# Side chains at a nanobody interface with S-adenosylmethionine decarboxylase

The target is S-adenosylmethionine decarboxylase from the Patescibacteria group.

Target sequence: MKSPRYHVIVDLTHAKPDVIRDQSRLEQFLKDIVTRVEMKIISGPTAVQGVPENPGLSAFAVLDYSHAAVHTFTEHDEVMIDIFSCKPFDREKARQAVLETFATPESDVRSQEIWWQSQTV

Starting nanobody, numbered sequentially along its chain: QVQLQESGGGSVQPGGSLTLSCAASGYTGDIPRMGWFRQAPGKENEGVAAIYIEDDVTTYADSVKGRFTISRDNAKDTVYLRMNSLKPEDTAIYYCASRVIDPSGFTSKTYWGQGTQVTVSS

A model of the two together, with the target as the first chain:
């Protein structure tokens, strides 16, 4: 089926402080998670520093079937991961990669999964 | 109501080993995480180890990596903390904790056991 949309958001609290402040680790994480879900990066990953009033890092990659992004919030040691795809992907492997990269024994993980099919026009 | 039953605490010499266990009962939904916290005299609680049940992912505090191993018995809703190469600074009350996240993914509740004492001394 050519038209499905898959969107996964994962939030994690009490994330590893050194990881969420390291641009290279965020870029490597995007490469790793994309490989795990069997997609390819066609642009990026690109990491940038956020604005002073909302401190943290962001990294983004365009994939063969849409995008993946990670945002960290260093005032509260939180991270959010966002994967959007027009191709089915293994959501459990994506979530595993997030937990393995960022989780501490104190972390809570929350995930939301949204999917739908596009309508024919 | 969720209940957590710990066992396995005790006293050992430095370099010794102990295994703690924690059995969970009374829950009505998925338990996404079980883990261990500890509180040493005069200190705040710290996370020691956790296992994300459905993901089969473990995580550890830096101070215990390589020495402690968390594992689970799926058939009995029980997690274990195998503690090797124990040091005097591991002396603490160890608490089992279980974290349940509601279906929306935005709120959670933590359930605590009563704690079990681990003492490491010469």
């Amino acid at each position: 089926m050519k038209s499905p949309r898959y969107h996964v958001i994962v939030d994690l609290t009490h994330a590893k402080p050194d990881v969420i402040r390291d641009q290279s680790r965020l870029e490597q994480f995007l490469k790793d998670i994309v490989t795990r879900v069997e997609m390819k990066i066609i642009s990026g990953p690109t990491a940038v520093q956020g604005v002073p009033e909302n401190p943290g890092l962001s990294a983004f990659a365009v994939l063969d079937y849409s995008h993946a992004a990670v945002h960290t919030f260093t005032e509260h040691d939180e991270v959010m991961i966002d994967i959007f795809s027009c191709k089915p992907f293994d959501r459990e492997k994506a979530r595993q990669a997030v937990l393995e990269t960022f989780a501490t024994p104190e972390s809570d993980v929350r995930s939301q999964e949204i999917w739908w099919q596009s309508q024919t026009v | 109501q969720v209940q957590l039953q710990e066992s396995g605490g005790g006293s050992v010499q430095p370099g010794g080993s102990l295994t703690l266990s924690c059995a969970a009962s009374g829950y009505t939904g998925d338990i996404p995480r079980m883990g261990w916290f500890r509180q040493a005299p005069g200190k705040e609680n710290e996370g020691v180890a956790a296992i994300y049940i459905e993901d089969d992912v473990t995580t550890y505090a830096d101070s215990v990596k390589g020495r402690f191993t968390i594992s689970r018995d799926n058939a009995k809703d029980t997690v274990y903390l195998r503690m090797n190469s124990l040091k005097p600074e591991d002396t603490a009350i160890y608490y089992c904790a279980s974290r349940v996240i509601d279906p929306s993914g935005f709120t959670s509740k933590t359930y605590w056991g009563q704690g079990t004492q681990v003492t490491v001394s010469s």

Every structure and binding outcome here comes from computational prediction rather than measurement.

## 1. T59R

The starting nanobody is our first template. Its Thr59, in CDR2, hydrogen-bonds to the backbone of target Ala103 and rests against Ala103, Thr104 and Pro105. Does T59R send predicted binding up, down, or nowhere?

Far down, with no reliable placement for the variant. A long, charged arginine probably cannot reproduce threonine's close fit against this loop.

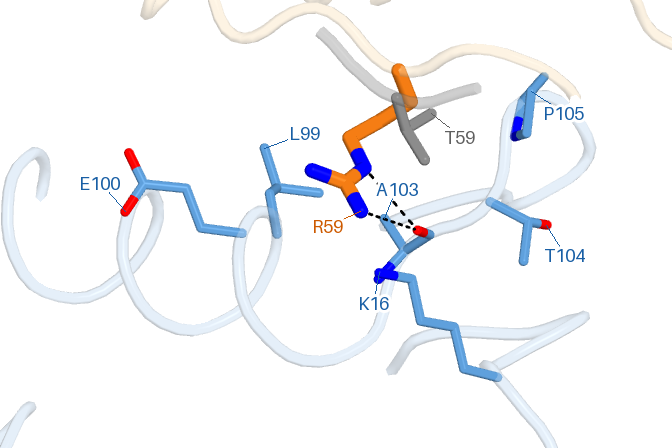
T59R beside target Ala103, Thr104 and Pro105, with the old side chain gray, the new one orange and the target's residues blue. Dashes in these pictures mark polar contacts in a single prediction; a bond that most other predictions lack is treated as absent in the text.

## 2. D55E

Binder Asp55, also in CDR2, forms a salt bridge with target Arg95, touches Leu99 and hydrogen-bonds through its backbone to Gln96. Does D55E compromise recognition of this helix?

No, predicted recognition improves, and this variant becomes the template. Glu55 keeps those contacts and also lies against Gln96, plausibly thanks to its extra methylene. Binder Glu54 gains a salt bridge to target Arg95, while binder Tyr52 and Gly105 lose contact with target Ala103 and Arg110, respectively.

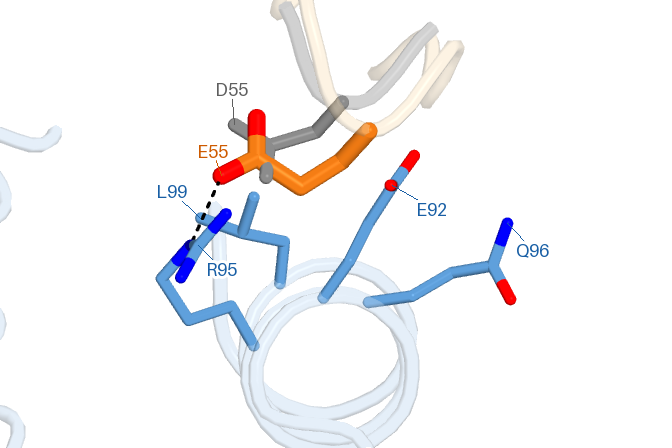
D55E with target Glu92, Arg95, Gln96 and Leu99.

## 3. T59S

T59S removes just a methyl group from the threonine lying along target Ala103, Thor104 and Pro105. Should we expect it to enhance or reduce affinity?

Expect a large reduction. Ser59 retains the hydrogen bond but packs only against Thr104. The methyl's nonpolar contact seems to matter, and the hydroxyl alone is apparently insufficient.

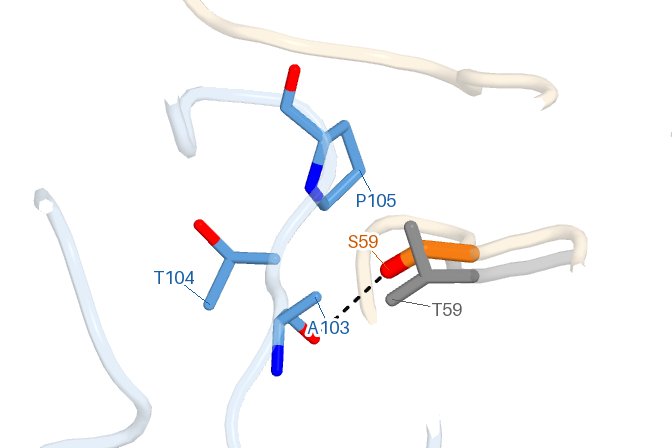
T59S with target Ala103, Thr104 and Pro105.

## 4. Y52L and R99Q

In CDR2, Tyr52 touches target Leu99 and Val109 and hydrogen-bonds to the Ser107 backbone. In CDR3, Arg99 forms a salt bridge with target Asp108. If the template acquires Y52L and R99Q, which way does binding move?

Most likely steeply downward, and no convincing complex emerges. Losing the aromatic ring, the charge pair, or both could be responsible.

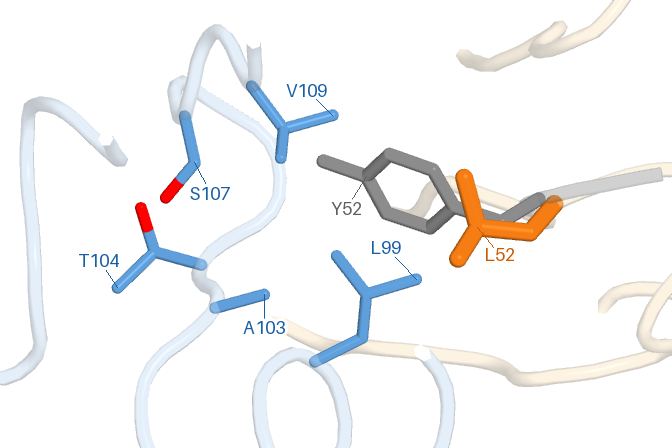
Y52L, laid onto the earlier design's pose, near target Leu99, Ser107 and Val109.

## 5. Y52I and F106N

Y52I puts a branched aliphatic group in place of that ring beside target Leu99 and Val109. F106N changes a CDR3 residue without lasting target contact. Is this variant a stronger binder?

No, it is predicted to be far weaker, and its position is uncertain. A second setback without the ring suggests that position 52 prefers an aromatic, though neither variant isolates that change.

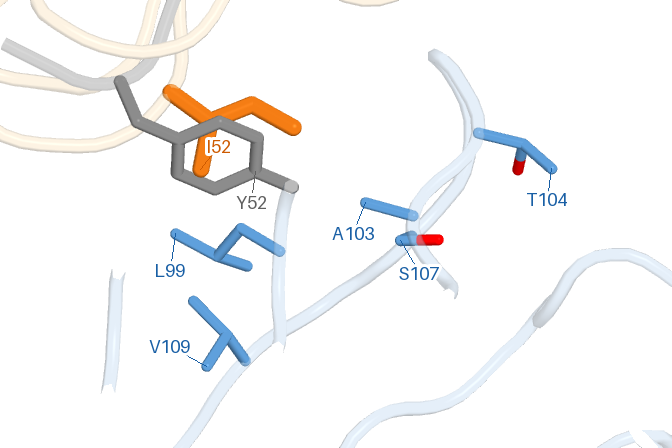
Y52I near target Leu99, Ala103, Ser107 and Val109.

## 6. A50L and T59D

Ala50, in CDR2, touches target Pro105, on the loop that binder Thr59 also holds. How do A50L and T59D affect the thermodynamic favorability of binding?

It falls sharply in the prediction, leaving no dependable pose. Leucine may crowd the proline, and aspartate may bring a poorly solvated charge against the loop's backbone.

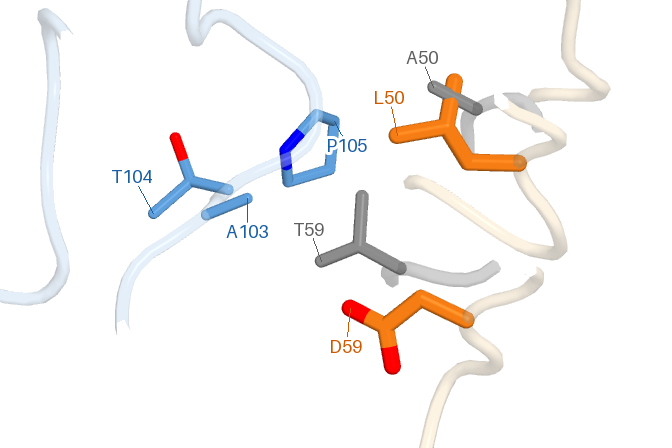
T59D and A50L with target Ala103, Thr104 and Pro105.

## 7. A50F and E55D

A50F enlarges the alanine beside target Pro105, while E55D shortens the glutamate along target Arg95, Gln96 and Leu99. Up, down, or flat?

Predicted binding goes far down, with no trustworthy docking arrangement. Since E55D merely restores the starting residue, suspicion falls on Phe50, which may be too bulky, although the reversion probably costs something too.

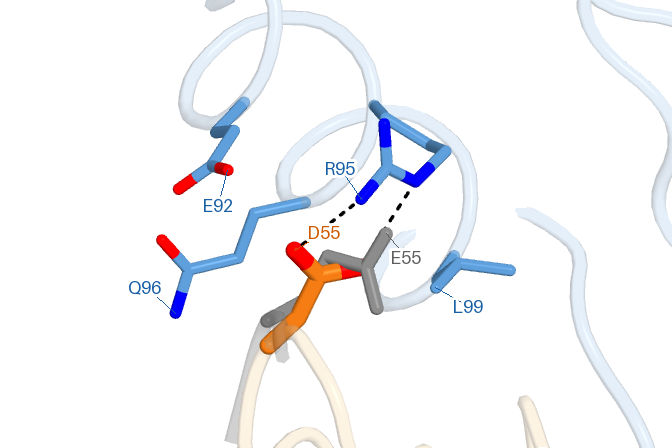
E55D with target Glu92, Arg95, Gln96 and Leu99.

## 8. E54L and V57P

In CDR2, Glu54 pairs with target Arg95 while sitting against the like-charged Glu92. Binder Val57 covers target Gln96, Leu99 and Glu100. Do E54L and V57P compromise recognition?

Yes, severely, according to a prediction that settles on no clear binding mode. Leucine cannot make the salt bridge, and proline may distort the CDR2 backbone. Their shares cannot be separated.

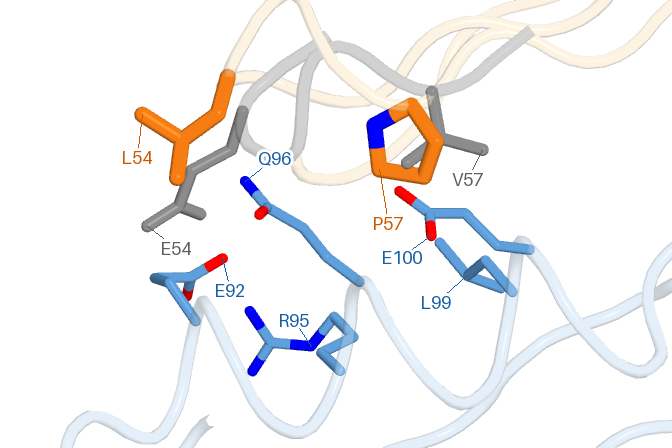
V57P and E54L with target Glu92, Arg95, Gln96, Leu99 and Glu100.

## 9. Y52F and S108F

Y52F removes the hydroxyl from the tyrosine that hydrogen-bonds to target Ser107. S108F puts a ring on a CDR3 position with no persistent contact. Is the pair expected to enhance or reduce affinity?

It is expected to enhance it, and both substitutions enter the template. Phe52 loses the hydrogen bond but touches target Ala103 as well as Leu99 and Val109. Binder Phe108 meets target Asp108 and Arg110, and binder Arg33 gains a hydrogen bond to the backbone of target Pro105. Added packing at either site may outweigh the lost bond.

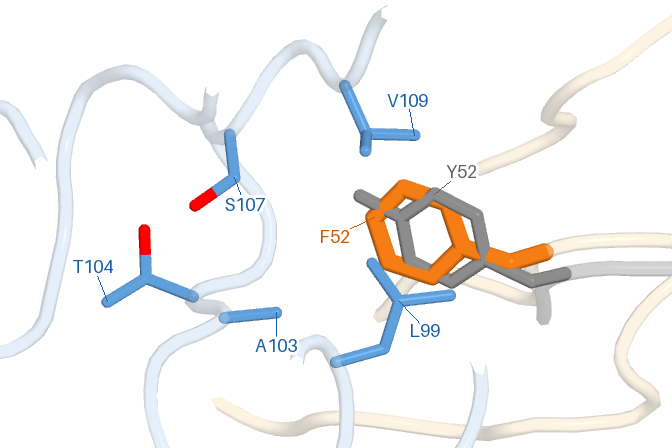
Y52F among target Leu99, Ala103, Ser107 and Val109.

## 10. E54R and F106G

Binder Glu54 is attracted by target Arg95 and repelled by Glu92. Binder Phe106 now hydrogen-bonds through its backbone to target Arg110. Suppose the template acquires E54R and F106G: where does binding go?

Upward, most likely, and both are carried forward. Arg54 swaps partners, bridging to Glu92 while lying near the like-charged Arg95. Gly106 keeps the backbone bond, which needs no side chain. Binder Arg33 adds contacts with target Glu106, and binder Phe52 with target Ser107, though binder Arg99 packs less against target Asp108. Arg54 and Glu55 may complement the helix's mixed charges better than two acids, but the glycine could also contribute.

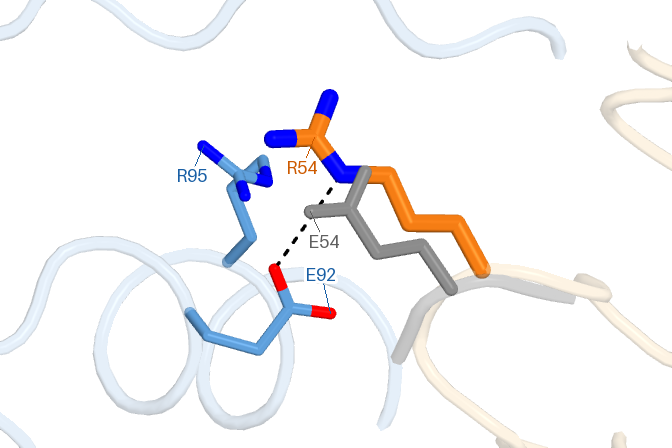
E54R with target Glu92 and Arg95.

## 11. R54E and E55I

Binder Arg54 and Glu55 pair with target Glu92 and Arg95, respectively. Does a variant with R54E and E55I bind more strongly?

No, its modelled binding is far weaker. Glu54 only grazes Glu92. Ile55 leans on Glu92, Arg95 and Leu99 but lacks the backbone bond to Gln96. Both salt bridges are gone, and nonpolar contact apparently cannot replace them.

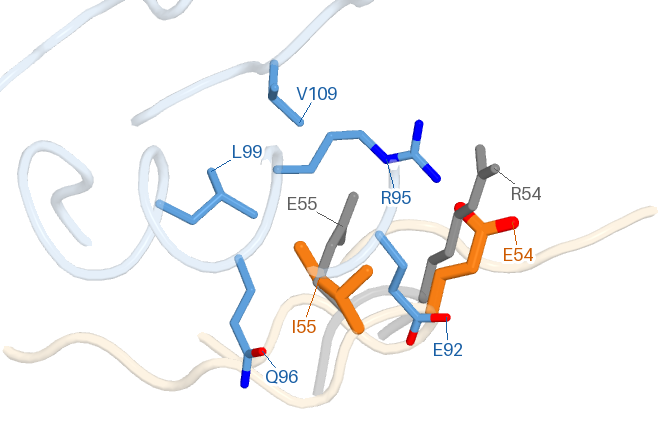
E55I and R54E with target Glu92, Arg95, Gln96 and Leu99.

## 12. T59W

Binder Thr59 still holds the target loop from Ala103 to Pro105. What does T59W do to the favorability of binding?

The computed favorability goes down. Trp59 touches Thor104 and Pro105 but loses both the packing and the hydrogen bond at Ala103. A large residue can evidently be accommodated, yet threonine seems best at supplying bond and fit together.

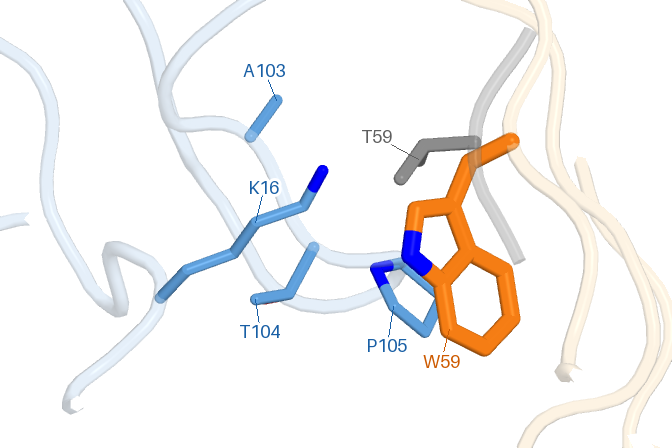
T59W with target Lys16, Ala103, Thor104 and Pro105.

## 13. R33F and R99S

Arg33, in CDR1, hydrogen-bonds to the backbone of target Pro105, Glu106 and Ser107. Both it and binder Arg99 form salt bridges with target Asp108. With R33F and R99S, is binding up, down, or flat?

Far down in the prediction, which cannot place the binder reliably. Neither replacement offers Asp108 a positive charge, and phenylalanine's ring cannot make those hydrogen bonds, so the polar network probably collapses.

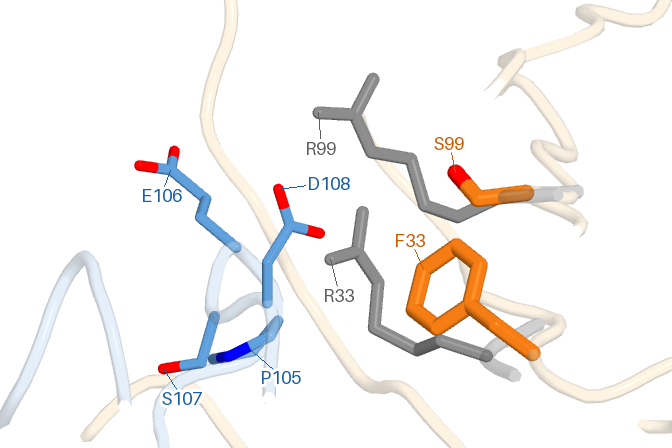
R33F and R99S, laid onto the earlier design's pose, with target Pro105, Glu106, Ser107 and Asp108.

## 14. R54Y and F108L

Binder Arg54 pairs with target Glu92, and binder Phe108 lies over target Asp108 and Arg110. Do R54Y and F108L compromise recognition?

Yes, predicted recognition suffers. Tyr54 hardly reaches Glu92, and Leu108 makes no consistent contact. Binder Gly106 loses its bond to Arg110, and binder Arg33 and Phe37 stop packing against target Glu106. Either substitution might loosen the wider interface.

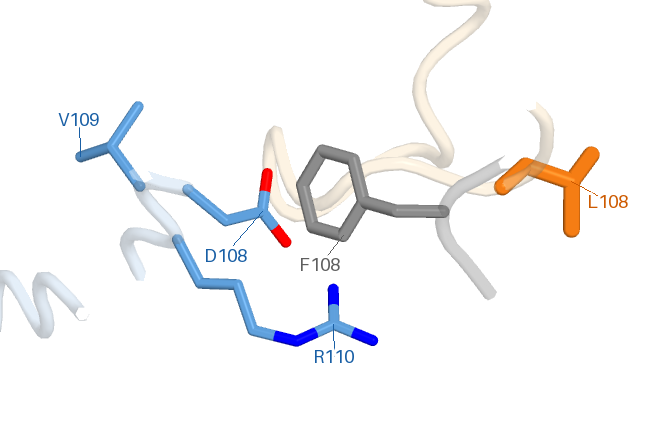
F108L with target Asp108, Val109 and Arg110.

## 15. F52P

Binder Phe52 nestles among target Leu99, Ala103, Ser107 and Val109. Would you expect F52P to enhance or reduce affinity?

The expected reduction is large, and no credible pose remains. Proline probably leaves this largely nonpolar patch uncovered and may also strain CDR2.

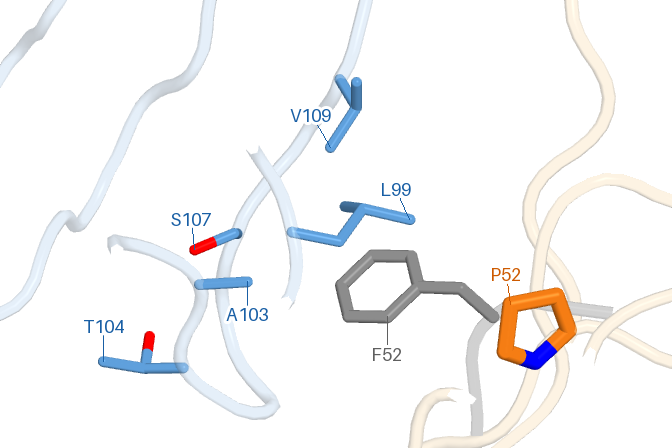
F52P near target Leu99, Ala103, Ser107 and Val109.

## 16. F52W and R99P

F52W enlarges the ring on that same patch, while R99P replaces an arginine paired with target Asp108. If the template takes both, which way does binding move?

Downward, most likely. Trp52 keeps the same partners, but Pro99 makes no stable contact, and binder Arg33 loses its bonds to target Pro105 and Glu106. New hydrogen bonds, from binder Ser104 to target Ser111 and binder Thr107 to target Asp108, apparently do not compensate. The lost salt bridge is a plausible cause, though tryptophan may share the blame.

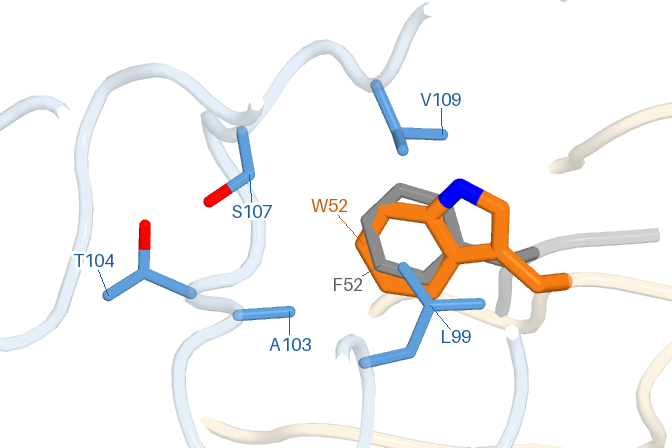
F52W among target Leu99, Ala103, Ser107 and Val109.

## 17. F52Y

F52Y returns the hydroxyl to the ring that touches target Leu99, Ala103, Ser107 and Val109. Is this variant a stronger binder?

No, it is predicted to be weaker. Tyr52 keeps only Leu99 and Val109 and does not recover its earlier hydrogen bond, while binder Arg33 loses hold of target Glu106. This single substitution shows a preference for phenylalanine in this template, perhaps because an unpartnered hydroxyl is costly to bury.

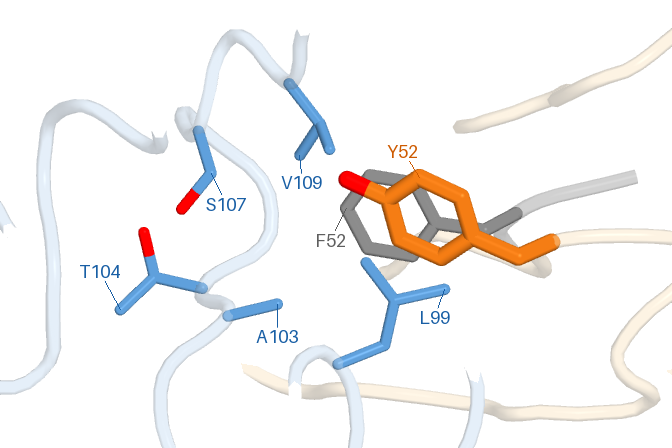
F52Y among target Leu99, Ala103, Ser107 and Val109.

## What does this target want from a binder?

The best design is variant 10, carrying Y52F, E54R, D55E, F106G and S108F. Its interface is confidently modelled, and it is predicted to bind far better than the starting nanobody.

Final sequence: QVQLQESGGGSVQPGGSLTLSCAASGYTGDIPRMGWFRQAPGKENEGVAAIFIREDVTTYADSVKGRFTISRDNAKDTVYLRMNSLKPEDTAIYYCASRVIDPSGGTFKTYWGQGTQVTVSS

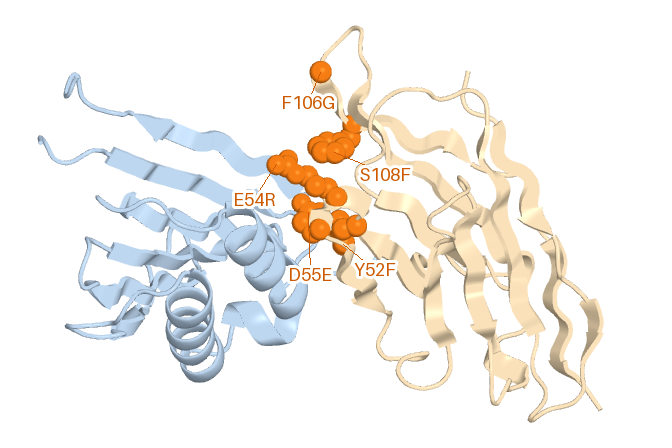
The final complex, with the target pale blue, the binder pale orange and side chains that differ from the start as orange spheres.

Along the target helix, the predictions favor complementary charges: binder Glu55 for target Arg95 and, less certainly, binder Arg54 for target Glu92, with binder Val57 packing alongside. Between target Leu99 and Val109, they favor a plain phenylalanine ring at binder position 52.

Against the target loop from Ala103 to Asp108, they favor a small Ala50, a Thr59 with both hydroxyl and methyl, and positive Arg33 and Arg99 on the binder. Near target Arg110, an aromatic at binder position 108 appears useful, while position 106 makes its contact through the backbone.

The predictions disfavor replacing Thr59, adding bulk at 50, removing the ring at 52, stripping out salt bridges, and putting proline at 52, 57 or 99. The evidence is firmest at binder positions 52, 55 and 59, where substitutions are tested alone.